The starting design is an antibody Fv that sits across a mostly helical face of its target, a DUF86 domain-containing protein from Actinomycetes.

Target: MSRTDRERITDALNHIEAMHRHLSRQNLSDGTVADAVSMRLSAAIESLRTADGGLESRLFGDDRKFMWAMRNRLVHGNISADLGIVRTTVSEDLPEFERNLRRKLDDLHDPCELDKLD

Starting design: VH: EVQLVQSGAEVKKPGESLKISCKGSGYDFTSYYMGWVRQMPGKGLEWMGIIYPGDSDTRYSPSFQGQVTISADKSISTAYLQWSSLKASDTAMYYCARIRFGYFMPLGAEYWGQGTLVTVSS VL: QSVLTQPPSVSGAPGQRVTISCTGSSSNIEDSEFVHWYQQLPGTAPKLLIYGNDSRRSGVPDRFSGSKSGTSASLAITGLQSEDEADYYCQSANVALFLLVFGGGTKLTVL

Residues are numbered sequentially along each chain, not by an antibody scheme. At the center, heavy-chain Y103 and F104 in CDR-H3 rest against target M67 and M70, and their backbones hydrogen-bond to target D93. On one side, heavy-chain D55 and D57 form salt bridges with target R87. On the other, the light chain covers target K65, F66 and A69. All structures and binding changes here are computed, not measured.

Each variant is built on the reference, the best design so far, and compared with it.

Suppose you can only afford variants that improve binding. Does light-chain G to D at position 52, with V to Y at position 95, qualify?

Prediction: It doesn't; modelled binding falls sharply. Light-chain G52 makes a backbone hydrogen bond to target K65, and light-chain V95 touches target I85. Both replacements are larger and may crowd the interface, but the variant has no reliable pose to confirm this.

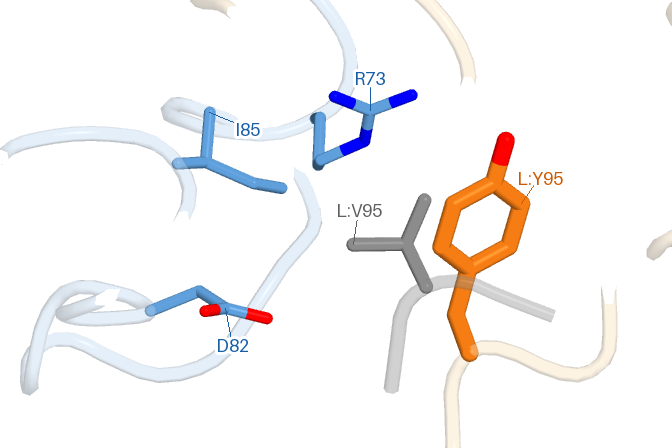
Light-chain V to Y at position 95, laid onto the earlier pose, with the old side chain gray, the new one orange and target R73, D82 and I85 blue. The close-ups each come from a single predicted structure, whose polar contacts are dashed; the discussion ignores those that don't recur across predictions.

Is binding preserved with heavy-chain Y to W at position 52 and P to L at position 106, plus light-chain F to D at position 34?

Prediction: No, expected binding is much reduced, and the pose is uncertain. Heavy-chain Y52 lies against target R87, while heavy-chain P106 and light-chain F34 both meet target F66. A charged aspartate is plausibly a poor partner for that ring.

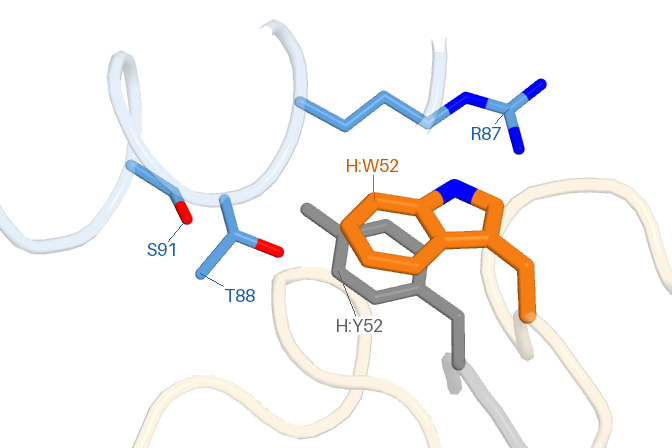
Heavy-chain Y to W at position 52, with target R87, T88 and S91.

Do heavy-chain Y to F at position 52 and M to K at position 105 make the binder stick better?

Prediction: Yes, computed binding improves, and this variant becomes the reference. Heavy-chain F52 still meets target R87 without the hydroxyl. Heavy-chain M105 only grazes target D93, and the lysine likewise just brushes target D63 and D93, though its charge may suit those acids. The CDR-H3 backbone gains hydrogen bonds to target T89 and E92, while heavy-chain R100 loses its salt bridge to the latter. Neither substitution can be credited alone.

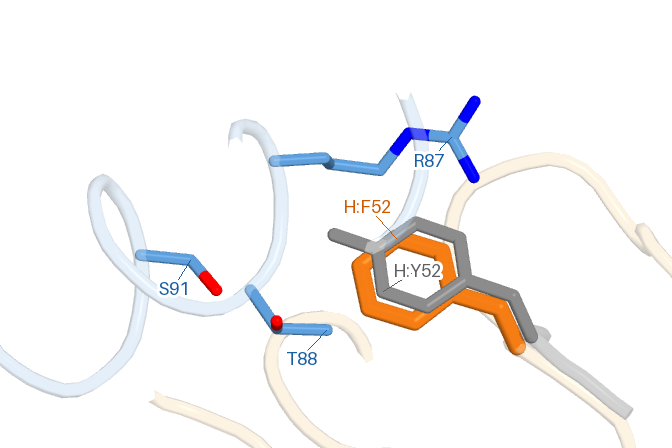
Heavy-chain Y to F at position 52, with target R87, T88 and S91.

Can you order heavy-chain S to N at position 31, Y to F at position 33 and F to V at position 101 without risking binding?

Prediction: No, binding is expected to drop steeply. Heavy-chain position 31 loses its backbone hydrogen bond to target S91, and position 33 nearly lets go of target T88, although the valine still reaches it. Heavy-chain F52 also leaves target R87, suggesting that this whole flank loosens.

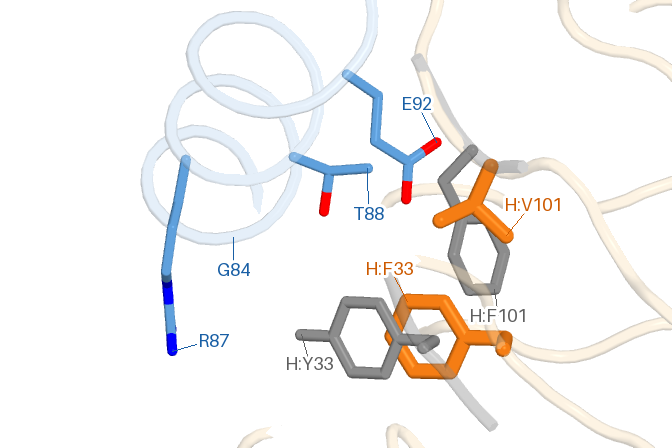
Heavy-chain Y to F at position 33 and F to V at position 101, with target G84, R87, T88 and E92.

What do heavy-chain F to M at position 101 and Y to D at position 103 do to the interaction?

Prediction: They loosen the modelled interaction. The backbone hydrogen bonds survive, and the aspartate forms a salt bridge with target R73. However, the methionine gives up packing against target T88, and the aspartate against target A69. One new charge pair apparently does not repay the loss of two rings.

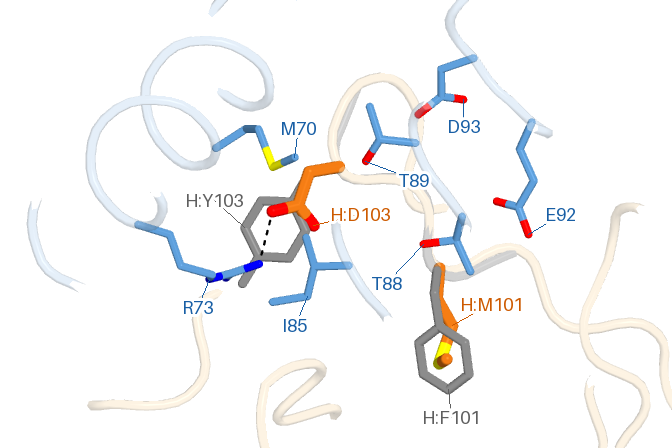
Heavy-chain Y to D at position 103 and F to M at position 101, with target M70, R73, I85 and T88.

If only improvements earn a place in your budget, does heavy-chain Y to F at position 33, with light-chain G to K at position 52, qualify?

Prediction: It doesn't; computed binding goes far down, with no dependable pose. In the reference, heavy-chain Y33 rests on target T88, and light-chain G52 skims target F66. Both charges have now appeared at that glycine in losing variants, so space may be the issue, though neither comes alone.

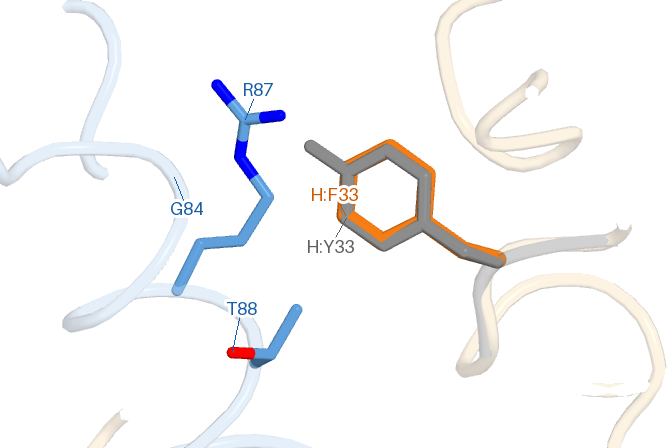
Heavy-chain Y to F at position 33, laid onto the earlier pose, with target G84, R87 and T88.

Does binding survive heavy-chain F to E at position 52 and F to Y at position 104, plus light-chain E to K at position 33?

Prediction: No, predicted binding is greatly reduced, and the placement is unresolved. Heavy-chain F104 nestles among target I45, M67, M70 and F97, where burying a hydroxyl could be costly. The other substitutions remove a ring from target R87 and may bring a like charge near target R73.

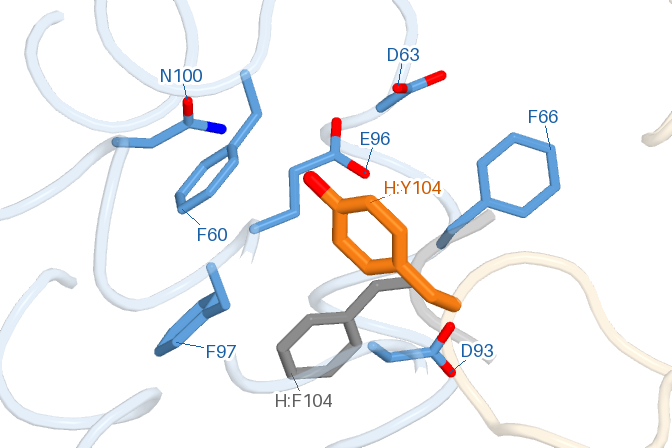
Heavy-chain F to Y at position 104, with target F60, D63, F66, D93 and F97.

Would heavy-chain P to R at position 106 and light-chain Y to W at position 51 give a better grip?

Prediction: No, modelled binding is far worse. Both original residues lean on target F66, and the tyrosine also hydrogen-bonds to target D63. Bulkier replacements may not fit, but without a trustworthy pose that remains a guess.

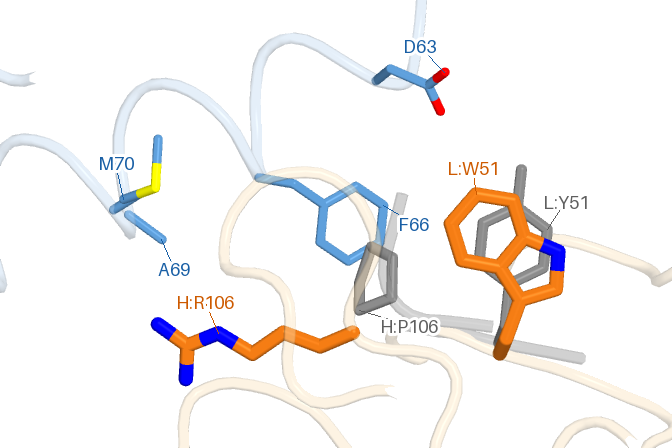
Light-chain Y to W at position 51 and heavy-chain P to R at position 106, with target D63, F66, A69 and M70.

Is it safe to order light-chain Y to H at position 51 with F to Y at position 98?

Prediction: No, a large loss of binding is expected, and no clear pose emerges. Light-chain Y51 contacts target D63 and F66, and light-chain F98 covers target G84. Both new rings are more polar, which may weaken that packing.

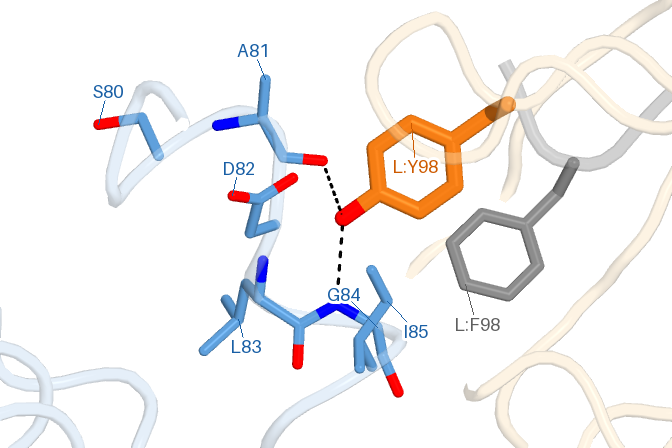
Light-chain F to Y at position 98, with target D82, L83, G84 and I85.

How does the interaction respond to heavy-chain F to V at position 101 and G to S at position 102?

Prediction: It is computed to loosen. Packing at heavy-chain position 101 moves from target T88 to I85. The serine touches target T88 and T89 and hydrogen-bonds to D93, but both positions lose their backbone bonds to target E92. Heavy-chain R59 gains a salt bridge to target D82, while heavy-chain D57 leaves target R87 and nears that same acid. The rearrangement seems to cost more than it returns.

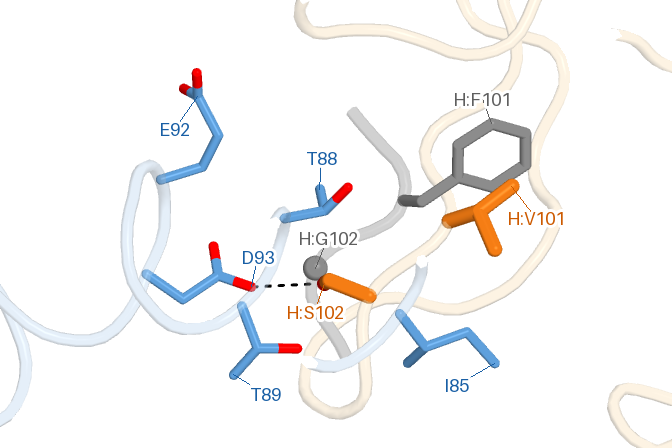
Heavy-chain G to S at position 102 and F to V at position 101, with target I85, T88, T89, E92 and D93.

With money only for stronger binders, should you pick heavy-chain F to V at position 104, plus light-chain D to Y at position 54 and S to W at position 55?

Prediction: No; expected binding plunges, and the binder cannot be placed reliably. Valine is probably too small for the hydrophobic pocket that heavy-chain F104 fills. The light-chain substitutions also replace the residues that hold target K65 by a salt bridge and a hydrogen bond.

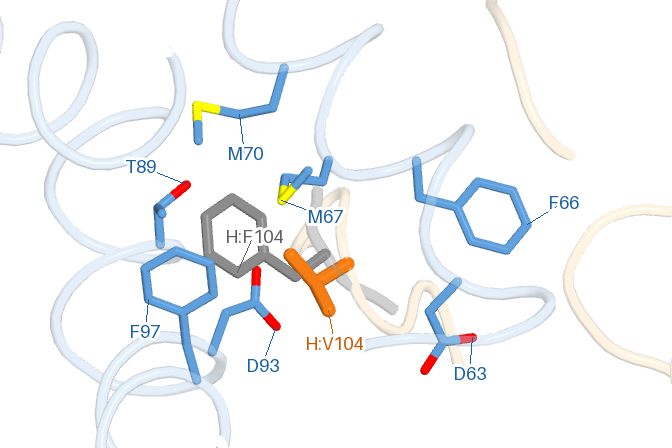
Heavy-chain F to V at position 104, with target M67, M70, T89, D93 and F97.

Is binding maintained with heavy-chain R to Y at position 100 and G to L at position 102?

Prediction: No, modelled binding is reduced. The arginine pairs with target D93 and hydrogen-bonds to the backbone of target E92, whereas the tyrosine finds no lasting partner. The leucine loses the glycine's backbone bond to target E92 and only grazes D93. Extra packing by light-chain F34 does not appear to compensate.

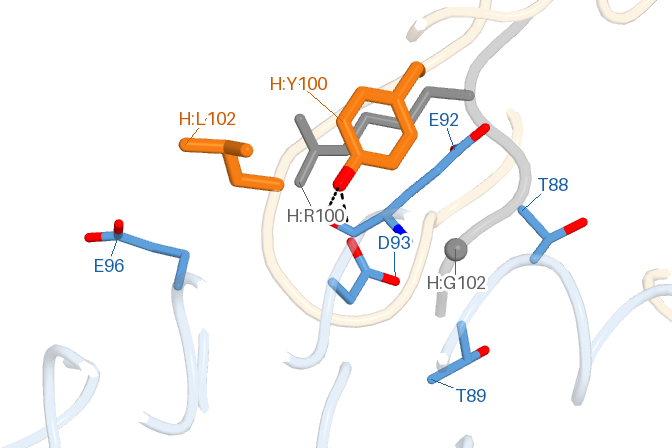
Heavy-chain R to Y at position 100 and G to L at position 102, with target T88, T89, E92, D93 and E96.

Does the binder stick better with heavy-chain S to Y at position 31 and D to Y at position 55, plus light-chain F to I at position 98?

Prediction: Yes, computed binding improves greatly, and this variant becomes the reference. Where the serine offers a backbone hydrogen bond to target S91, heavy-chain Y31 lies across target R87, S91 and E92 and makes a backbone bond to T88. Heavy-chain Y55 trades a salt bridge with target R87 for packing against target S29, L83, G84 and R87. Light-chain position 98 moves from target G84 to D82 and I85.

The pose shifts too, with heavy-chain Y32 and Y33 gaining hydrogen bonds to target E92 and D82, respectively. Broad aromatic contact may suit this flank better than small polar groups, but the gain belongs to the three substitutions together.

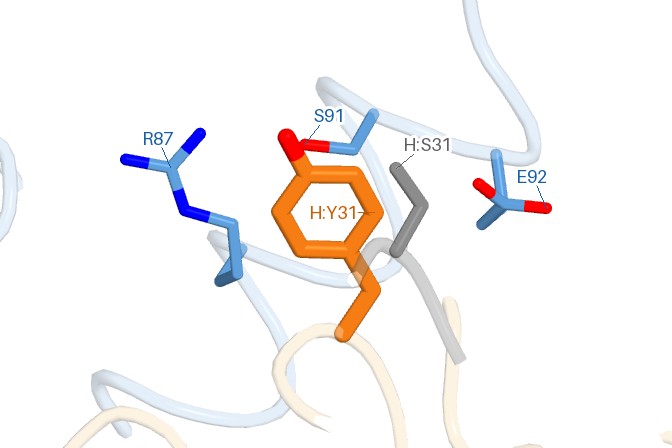
Heavy-chain S to Y at position 31, with target R87, S91 and E92.

Can you order heavy-chain Y to D at position 31 and R to N at position 100, plus light-chain F to K at position 34, without worry?

Prediction: No, binding is predicted to fall heavily, leaving the pose in doubt. Charge offers a possible explanation: the aspartate replaces a ring beside acidic target E92, the lysine replaces one beside basic target K65, and asparagine cannot keep the salt bridge to target D93.

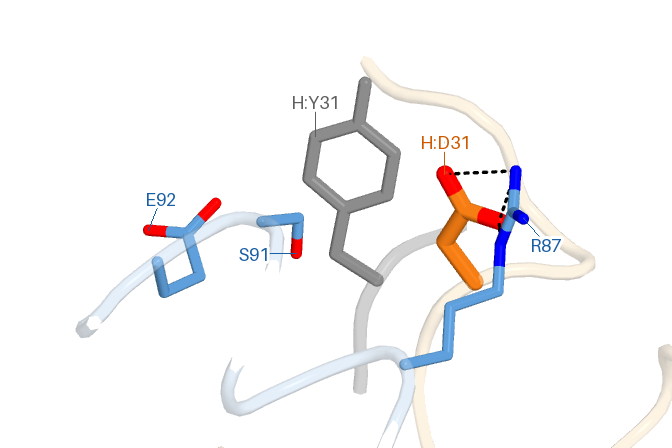
Heavy-chain Y to D at position 31, with target R87, S91 and E92.

What happens to the interaction with heavy-chain F to R at position 104 and P to Y at position 106?

Prediction: It is expected to loosen drastically, and no convincing pose is found. Arginine would bring charge into the pocket lined by target L41, I45, M67, M70 and F97. Replacing the proline, which sits against target F66, may also reshape the loop.

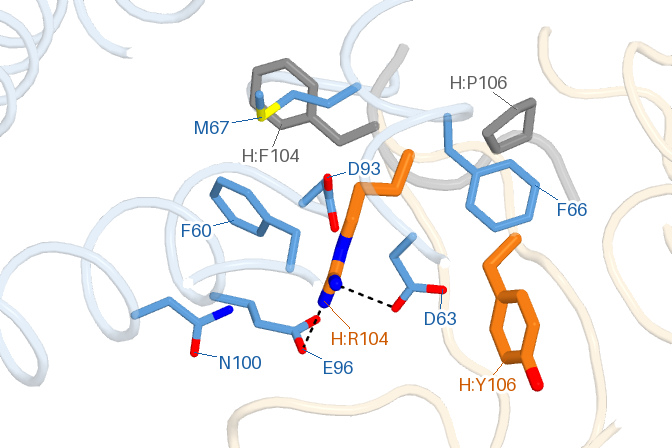
Heavy-chain F to R at position 104 and P to Y at position 106, with target D63, F66, M67, D93 and E96.

If you pay only for gains, do heavy-chain Y to D at position 55 and F to I at position 101, plus light-chain I to R at position 98, qualify?

Prediction: They don't; modelled binding declines sharply. The aspartate restores the salt bridge to target R87 but forfeits the tyrosine's broad packing. The isoleucine loses the ring's contact with target I85. Light-chain R98 hydrogen-bonds to the backbone of target G84, but gives up packing on target D82 and I85 and nears R87, which probably repels it.

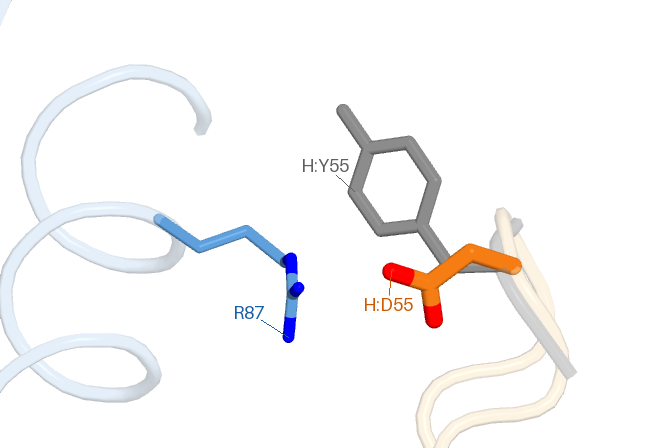
Heavy-chain Y to D at position 55, with the old binder laid onto the new pose beside target R87.

Is binding preserved with heavy-chain Y to V at position 31 and Y to S at position 33, plus light-chain A to E at position 96?

Prediction: No, computed binding is much weaker. The valine still contacts target S91 and E92 but misses R87, and the serine loses the tyrosine's hold on target D82 and G84. The glutamate turns a glancing contact with target R73 into a salt bridge, yet added charge pairing again seems not to offset lost rings.

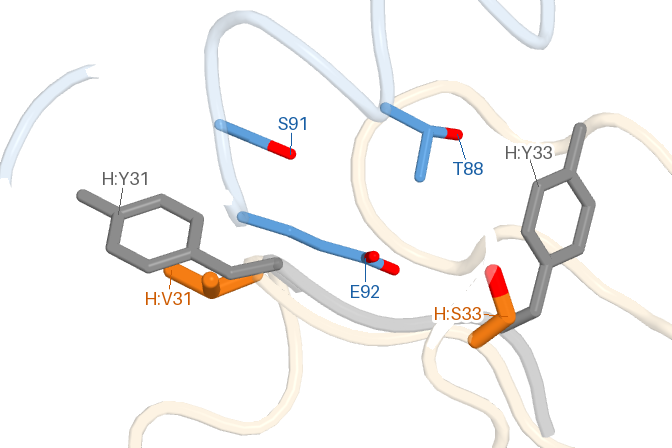
Heavy-chain Y to V at position 31 and Y to S at position 33, with the old binder laid onto the new pose beside target T88, S91 and E92.

The best design overall carries heavy-chain S to Y at position 31, Y to F at position 52, D to Y at position 55 and M to K at position 105, plus light-chain F to I at position 98. It is predicted to bind far better than the start, through a confidently modelled interface.

Final design: VH: EVQLVQSGAEVKKPGESLKISCKGSGYDFTYYYMGWVRQMPGKGLEWMGIIFPGYSDTRYSPSFQGQVTISADKSISTAYLQWSSLKASDTAMYYCARIRFGYFKPLGAEYWGQGTLVTVSS VL: QSVLTQPPSVSGAPGQRVTISCTGSSSNIEDSEFVHWYQQLPGTAPKLLIYGNDSRRSGVPDRFSGSKSGTSASLAITGLQSEDEADYYCQSANVALILLVFGGGTKLTVL

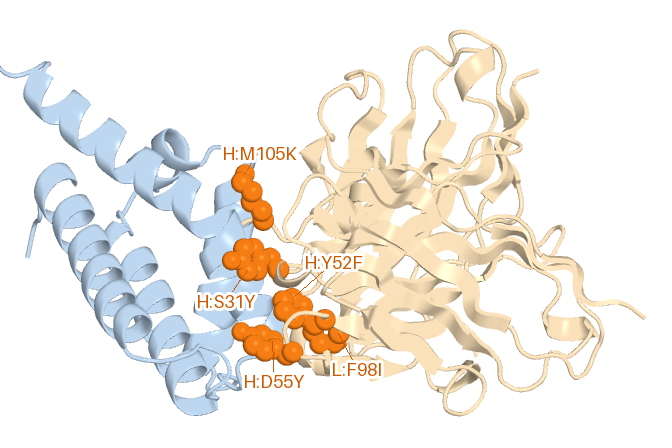
The whole final complex, with the target pale blue, the binder pale orange and the side chains that differ from the start as orange spheres.

The predictions favor an aromatic center, with heavy-chain F104 in the target's hydrophobic pocket and heavy-chain F101 and Y103 against target I85. Beside it they favor positive side chains: in the final design, heavy-chain R100 pairs with target D93, and heavy-chain K105 with target D63 and E96. Along target D82 to E92, they favor rings at heavy-chain positions 31, 32, 33, 52 and 55, alongside nonpolar light-chain I98. On the opposite flank, heavy-chain P106 and light-chain F34 and Y51 surround target F66, while polar light-chain D54 and S55 hold target K65.

Because every variant combines substitutions, each single-position preference is an inference. Taken together, the predictions argue against replacing heavy-chain F104 or P106, enlarging heavy-chain G102 or light-chain G52, putting charge at light-chain position 34, or trading a well-packed ring for a salt bridge.